Changing a minibinder against a Pseudomonas DsbA-like protein

The target is a DSBA-like thioredoxin domain-containing protein from Pseudomonas aeruginosa.

Target sequence: MSIVPGVVHSLYGDAKARWTINEYADLECPFCKLYTPRLKRWVDSHPDVNLVWRHLPLQMHGEAARHQARLVECAGIQGGAKAFWSAIDAIFAQSTGNGGGLPGGTLDFPELDQARLEKCAKDMDLVDQLIKTNIGKRPANSPSERQL

Starting binder sequence: MLEELILRILNLDDPEPFDLDDGGTIIIVIMDDGVMVRDTRNRRVVTRPDELFRALDAFLEEDR

Co-folded model of the target and the binder:
């Protein structure tokens, strides 16, 4: 369920692009920090491809990853796709990573109203529901439970 | 449980939940020890950033 009907804040690049890369990523993951800026530059040079961020806060990274997913969604609500993606960049730059979280527990993000941003990130129902939807969605006829 | 979720994402056989109605879709799942690249036709695992971009370039070439 989208946050705003008809608006995709998680989109990077040209909405008319023929191909969409769905990046499932965790804001506490060092590999996500490594790959995402390079992926954005690759997309910048490929006008027939755009990129959609899909939150995948891994359980091993705890509340830090979930809080950061909420911050990114809240940035998108306040400032659109530009703020959404800038928040991702800012979190990667400021977080300890590997579940260590933001120093002092807050994101330094002066592009937006900081108080509004933090208030939104504490109101978890919509953002947590979106995260659960991403994690809980399963392919039809998946055999994964039998194999595990 | 985390590993089970990763395996489910890597073994998706159906269209993604956020797919657009037309065009193509590529799934990238970034993990602590590697990156999985998938579309509806193919599944590839890469372990280095430069391999990821070569795989993406190759995919676009094949999809003429």
């Amino acid at each position: 369920m989208s946050i705003v009907p008809g608006v995709v804040h998680s989109l990077y690049g040209d909405a008319k692009a023929r191909w969409t890369i769905n990046e499932y990523a965790d804001l506490e993951c060092p590999f996500c920090k490594l790959y995402t800026p390079r992926l954005k530059r690759w997309v910048d040079s490929h006008p027939d491809v755009n990129l959609v961020w899909r939150h995948l806060p891994l359980q091993m990274h705890g509340e830090a990853a979930r809080h950061q997913a909420r911050l990114v969604e809240c940035a998108g609500i306040q400032g659109g796709a530009k703020a959404f993606w800038s928040a991702i960049d800012a979190i990667f730059a400021q977080s300890t990573g590997n579940g260590g979280g933001l120093p002092g527990g807050t994101l330094d993000f002066p592009e937006l109203d900081q108080a509004r941003l933090e208030k939104c990130a504490k109101d978890m129902d919509l953002v947590d529901q979106l995260i659960k939807t991403n994690i809980g969605k399963r392919p039809a006829n998946s055999p994964s439970e039998r194999q595990l | 449980m985390l590993e089970e979720l990763i395996l489910r994402i890597l073994n998706l056989d159906d269209p993604e939940p956020f797919d657009l109605d037309d065009g193509g879709t590529i799934i990238i799942v970034i993990m602590d020890d590697g990156v999985m690249v998938r579309d509806t036709r193919n599944r590839r695992v890469v372990t280095r950033p430069d391999e990821l971009f070569r795989a993406l370039d190759a995919f676009l070439e094949e999809d003429r």

All structures and binding outcomes here come from computation, and none has been measured.

The first mutant combines D14L, in a binder loop, with L60G, in its second helix. The starting design cannot be placed reliably on the target, so neither old residue has known contacts. In terms of binding, the pair presumably leaves the binder on par with the start. Its placement remains uncertain, and the start stays the running best.

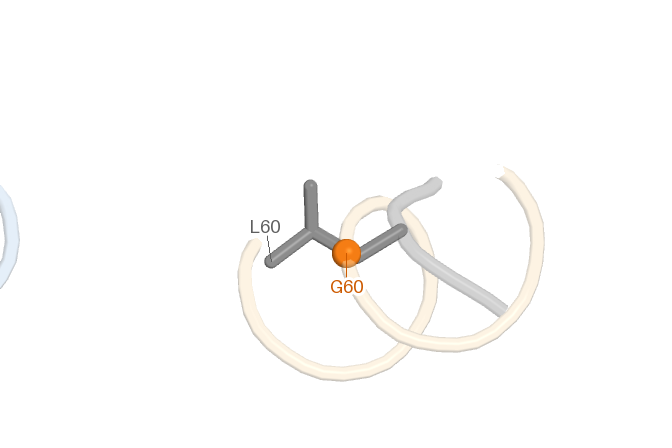
L60G, with the old binder laid onto the new pose and no target residue near enough to draw; close-ups show old side chains in gray, new ones in orange and target residues in blue. Each close-up shows one of several predicted models, with close polar atoms joined by dashes; some don't hold up in repeat predictions, and the text doesn't count them.

R48T replaces a loop arginine whose contacts are likewise unknown. Compared with the running best, this binder shows a predicted gain in affinity, and the change is kept. The binder now settles on the target, with T48 grazing target Y35. A short, neutral side chain may fit here more easily than a long, charged one.

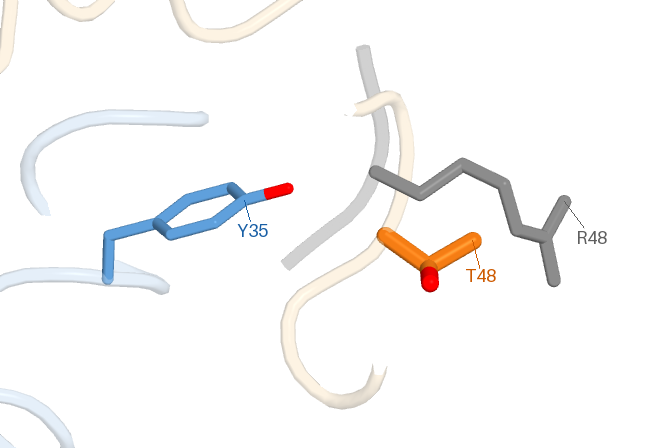
R48T with target Y35.

P49V alters a proline in the second helix that rests against target L34, Y35 and R38. Predicted affinity relative to the running best falls, so proline stays. The mutant no longer has a dependable placement. The rigid ring probably both shapes the start of the helix and fits this patch.

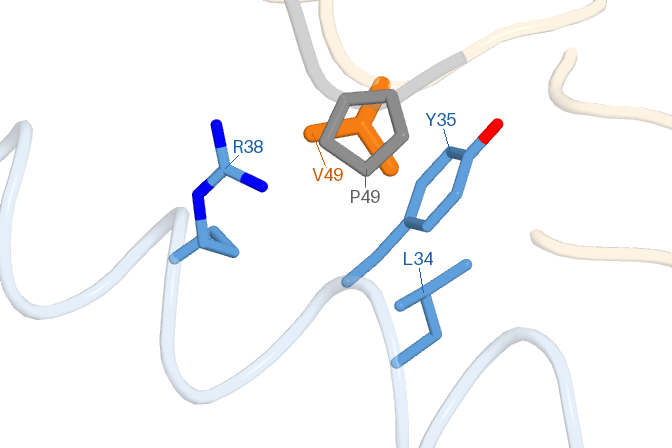
P49V with target L34, Y35 and R38.

D33G removes a loop aspartate that has no lasting contact with the target. Set against the running best, the mutant's computed affinity comes out ahead, and G33 is carried forward. The binder repositions, with G33 brushing target F31, while binder I9 loses touch with target I135. Shedding a negative charge near an aromatic surface may be what helps.

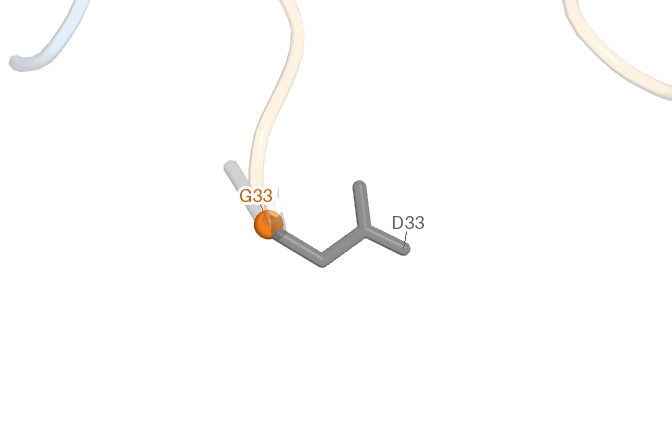
D33G, with no target residue near enough to draw.

G33H puts a ring on that glycine, which only skims target F31. With it, the binder may well bind just as before, and glycine is retained. H33 finds no stable partner, and a change in pose costs binder D63 its salt bridge to target R18. Since histidine is tolerated, the earlier gain likely owes more to losing aspartate than to glycine's flexibility.

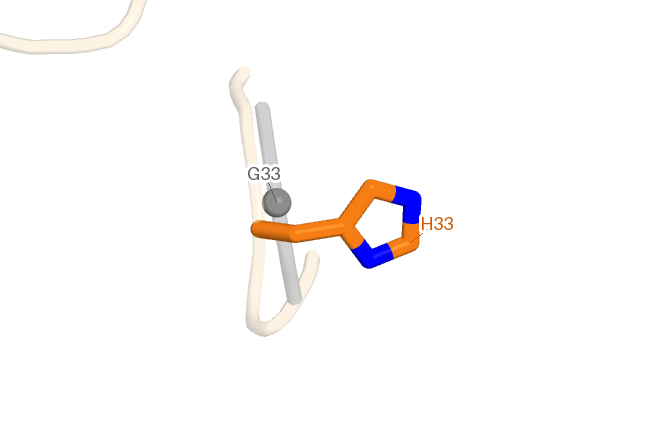
G33H, with no target residue near enough to draw.

L56I changes a leucine in the second helix that lies against target I21 and W42. The predicted binding verdict is favorable, and this mutant becomes the running best. I56 keeps the W42 contact, but as the binder moves, its F59 leaves target W19 and its L60 leaves target W42 and V49. These losses do not explain the gain, though isoleucine's shape may suit the site better.

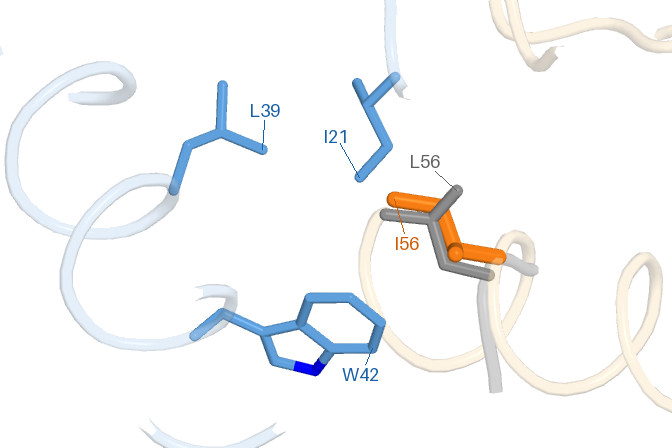
L56I with target I21, L39 and W42.

The next mutant pairs R8S, at a first-helix position with no steady partner, with L60I, at a leucine touching target W19. Together they presumably make a binder superior to the running best, and both are kept. In the adjusted pose, S8 still makes no lasting contact and I60 still meets target W19. Neither change can be credited separately.

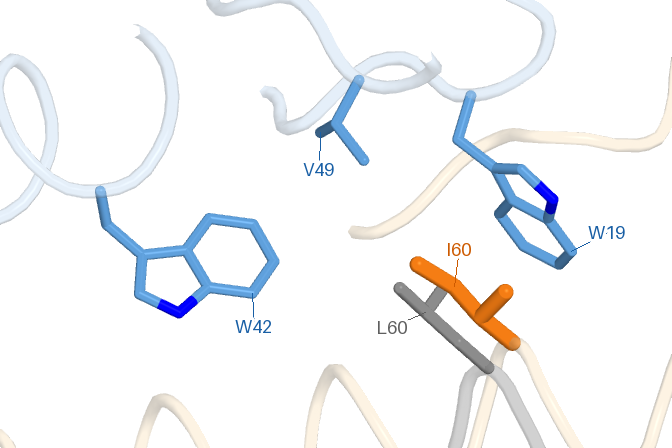
L60I with target W19, W42 and V49.

I56W enlarges the isoleucine, which by now sits against both target I21 and W42. Compared with the running best, the mutant shows a large predicted loss of affinity and is dropped. It cannot be docked with confidence. A site that accepts leucine and isoleucine probably lacks room for tryptophan's double ring.

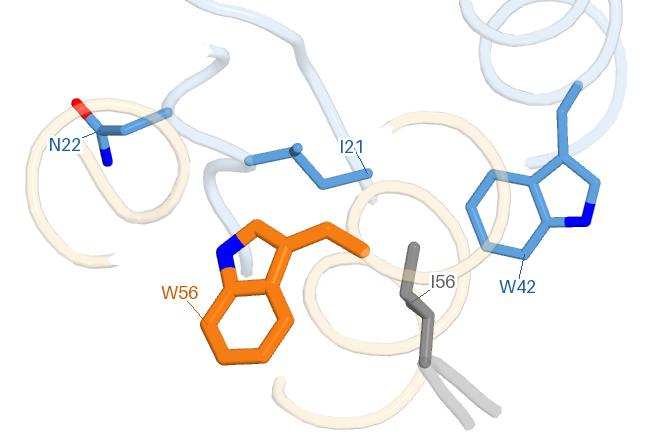
I56W laid onto the earlier design's pose, with target I21, N22 and W42.

G24A adds a methyl group to a loop glycine whose backbone hydrogen-bonds to that of target T20. Modelled affinity stays level, so the running best is unchanged. The binder moves, and A24 keeps the bond while also reaching target R18 and W19. The backbone bond, which either residue can make, seems to matter more than the added contact.

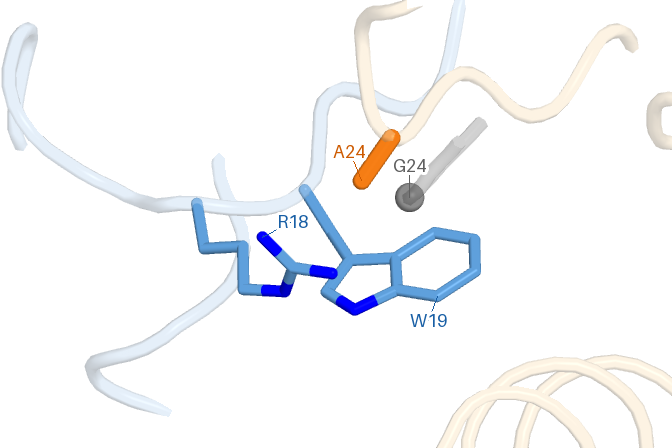
G24A with target R18 and W19.

I9T makes a first-helix position polar, where isoleucine only grazes target G136. Against the running best, predicted affinity comes out even, and the change is not adopted. T9 has no persistent contact, which suggests that the isoleucine contributes little.

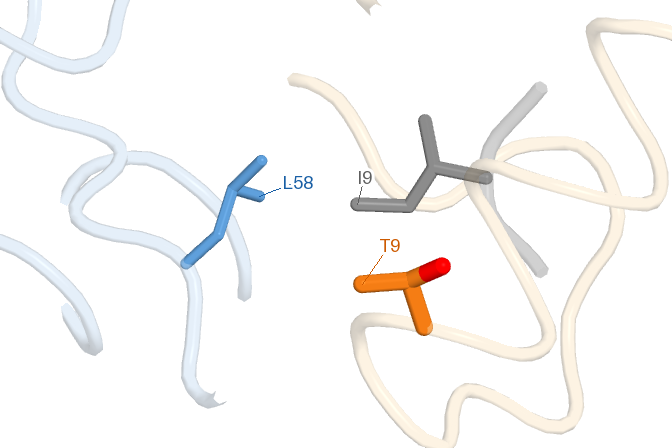
I9T with target L58, the old binder laid onto the new pose.

L2W, F18H and T48F come together. In the running best, L2 leans on target P57 and I135, F18 lightly touches target Y24 and K137, and the backbone of T48 hydrogen-bonds to target Y35. This mutant may well bind far less avidly, going by the prediction, and is discarded. No reliable pose remains. Crowding at position 2 or 48, or added polarity at 18, could be responsible, but the effects cannot be separated.

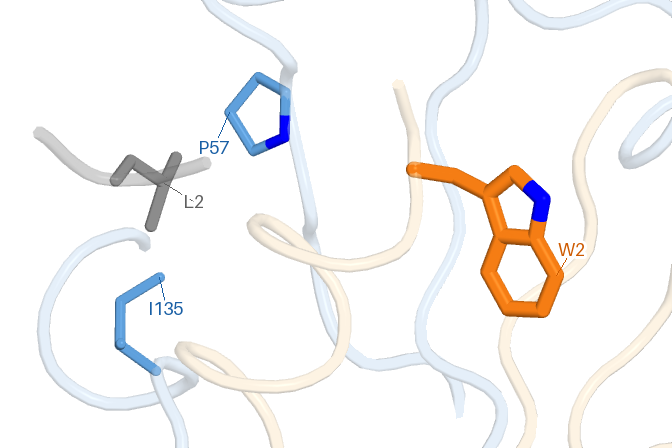
L2W laid onto the earlier design's pose, with target P57 and I135.

T25L changes a threonine in the binder's first strand that skims target W19, T20 and N22. The computed verdict on binding is neutral, and threonine stays. With the binder resettled, L25 lies more fully against target T20 and N22. These are polar residues, so covering them with hydrocarbon probably earns little.

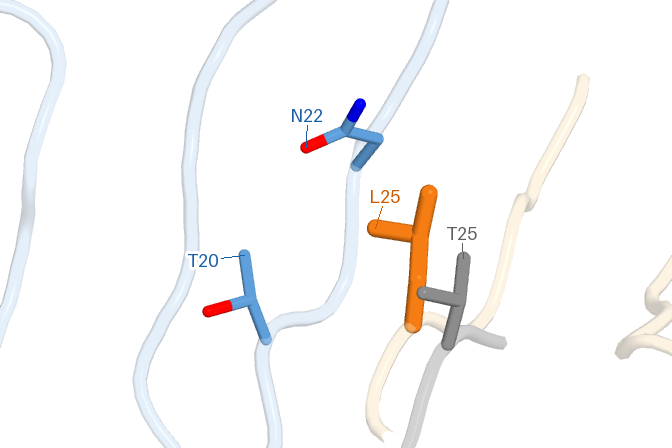
T25L with target T20 and N22.

I9L returns to the isoleucine at the edge of target G136. It presumably leaves binding on par with the running best and is not kept. In an altered pose, L9 meets target I135, and the backbone of binder I26 gains a hydrogen bond to target N22. With isoleucine, threonine and leucine performing alike, position 9 appears permissive.

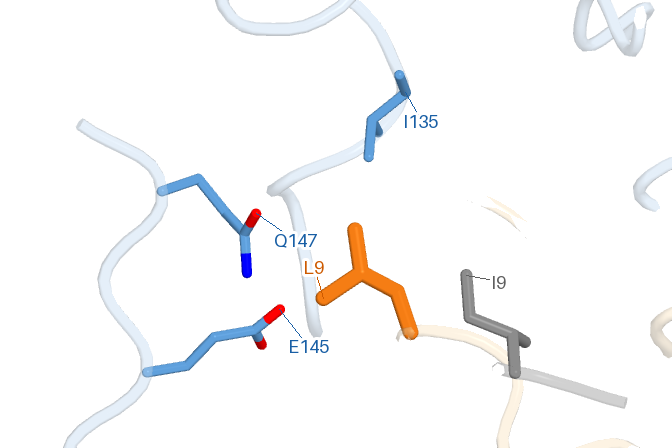
I9L with target I135, E145 and Q147, the old binder laid onto the new pose.

L2I reshapes the first-helix leucine that touches target P57 and I135. Compared with the running best, the mutant shows essentially no change in predicted affinity, so leucine remains. The binder shifts, and I2 keeps target P57 while trading I135 for L126 and V127. One hydrophobic patch apparently serves as well as the other.

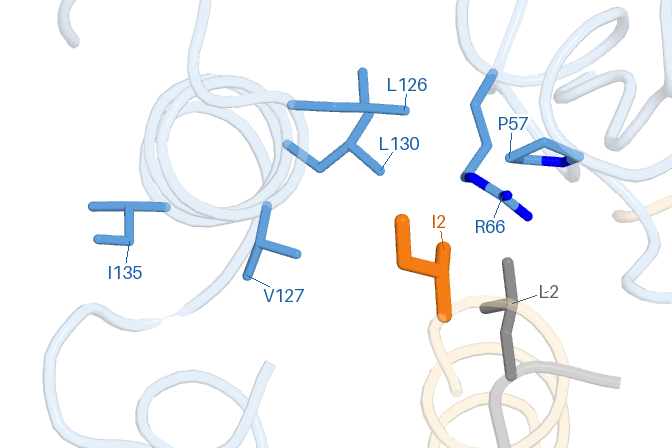
L2I with target P57, R66, L126, V127, L130 and I135.

Another mutant combines I9T, E16D and I28V. Beforehand, I9 grazes target G136, and the loop residue E16 lies against target R138 in a salt bridge. I28, in the first strand, touches target I21, E23 and L39, and its backbone pairs with target N22 and Y24. Predicted affinity rises, and all three changes are carried forward.

In the new pose, T9 and D16 have no steady partners, while V28 retains target I21 and the backbone bonds. The contacts offer no clear reason for the gain, although a smaller side chain might let the paired strands settle better. I9T was neutral alone, so the benefit likely comes from the other changes or from the combination.

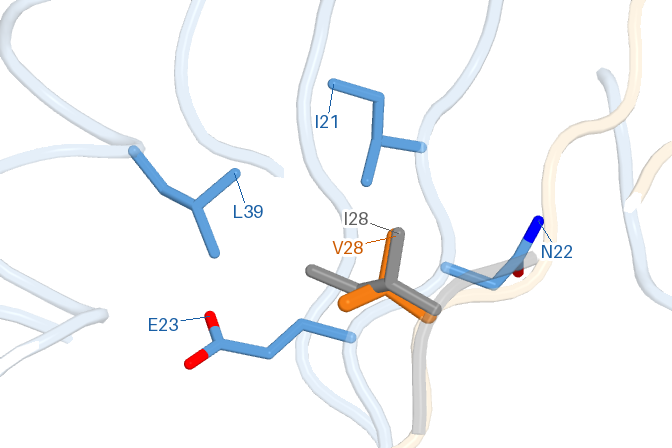
I28V with target I21, N22, E23 and L39.

M31E puts a charge in the first strand, where methionine just brushes target F31. Against the running best, computed affinity comes out behind, and methionine stays. E31 makes the same light contact, but the binder moves, its L52 gaining target L39 and its I27 losing target N22. As with aspartate at position 33, a negative charge may be unwelcome near target F31.

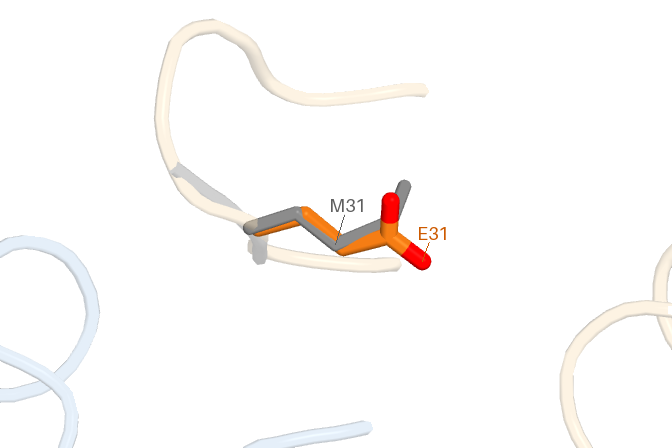
M31E, with no target residue near enough to draw.

V35F, T48A and P49D all change residues that meet target Y35. Binder V35 contacts it from the second strand, T48 hydrogen-bonds to it through the backbone, and P49 rests on it and on target R38. The mutant is expected to bind far less avidly and is set aside. Its position on the target becomes uncertain. Losing the proline is a plausible contributor, given P49V, but the other changes may share the blame.

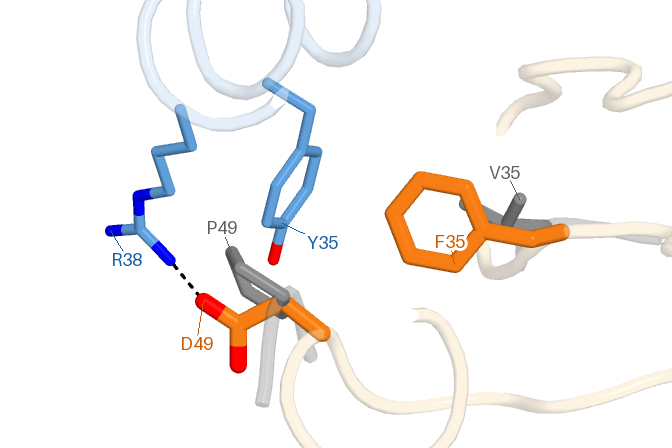
P49D and V35F with target Y35 and R38.

F53L shrinks a second-helix phenylalanine that spans target R38, L39 and W42. The predicted binding verdict is neutral, and phenylalanine is retained. L53 keeps only target W42, but binder P49 gains target L34, binder L52 gains target L39, and binder D50 forms a salt bridge with target R38. The neighbors seem to make up for the missing ring.

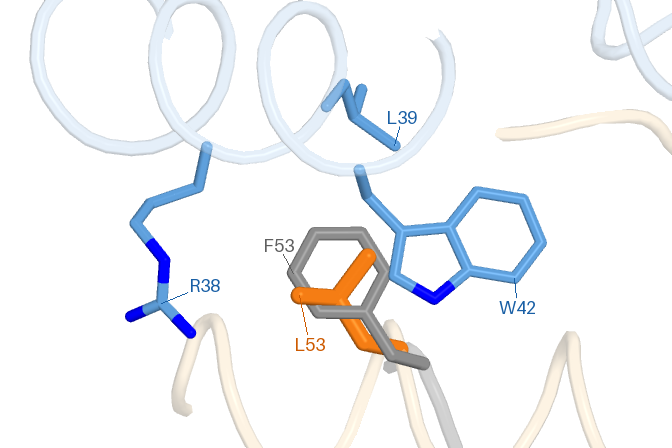
F53L with target R38, L39 and W42.

The best design overall carries R8S, I9T, E16D, I28V, D33G, R48T, L56I and L60I. It is predicted to bind far better than the start, with a confidently modelled interface.

Final binder sequence: MLEELILSTLNLDDPDPFDLDDGGTIIVVIMDGGVMVRDTRNRRVVTTPDELFRAIDAFIEEDR

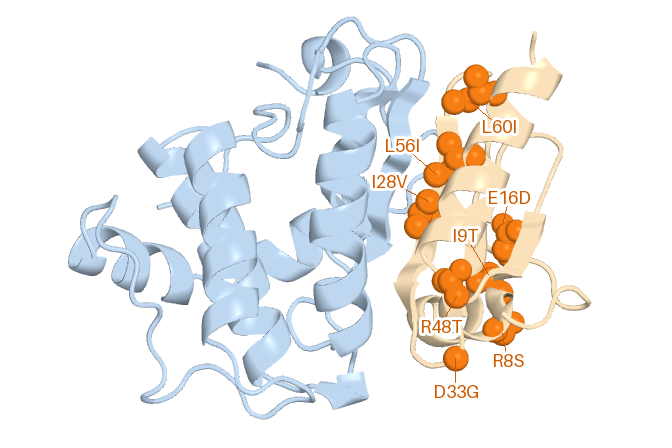
The final complex, with the target in pale blue, the binder in pale orange and side chains that differ from the start as orange spheres.

Against this target, the predictions favor a binder that pairs a strand with target T20, N22 and Y24 through the backbone of positions 24, 26, 28 and 30. Aliphatic side chains line that strand, with I26 and V28 on target I21, and I30 on target F31, C32 and Y35. Around target Y35, the favored arrangement has valine at binder position 35, threonine at 48 and proline at 49.

The second helix does best in the models with hydrophobic residues of fitting size: phenylalanine or leucine at 53 and isoleucine at 56 against target W42, and an aliphatic residue at 60 against target W19. Binder D63 and R64 add salt bridges to target R18 and D48, while L2, I6 and L7 in the first helix cover target I135, L56 and L58. Those salt bridges and the contacts of I6 and L7 are not tested by direct changes.

The predictions argue against tryptophan at binder position 56, arginine at 48, replacing P49, and acidic residues at 31 or 33. Extra contact at positions 9, 24 and 25 brings no computed benefit, so a good fit appears to count for more than added bulk.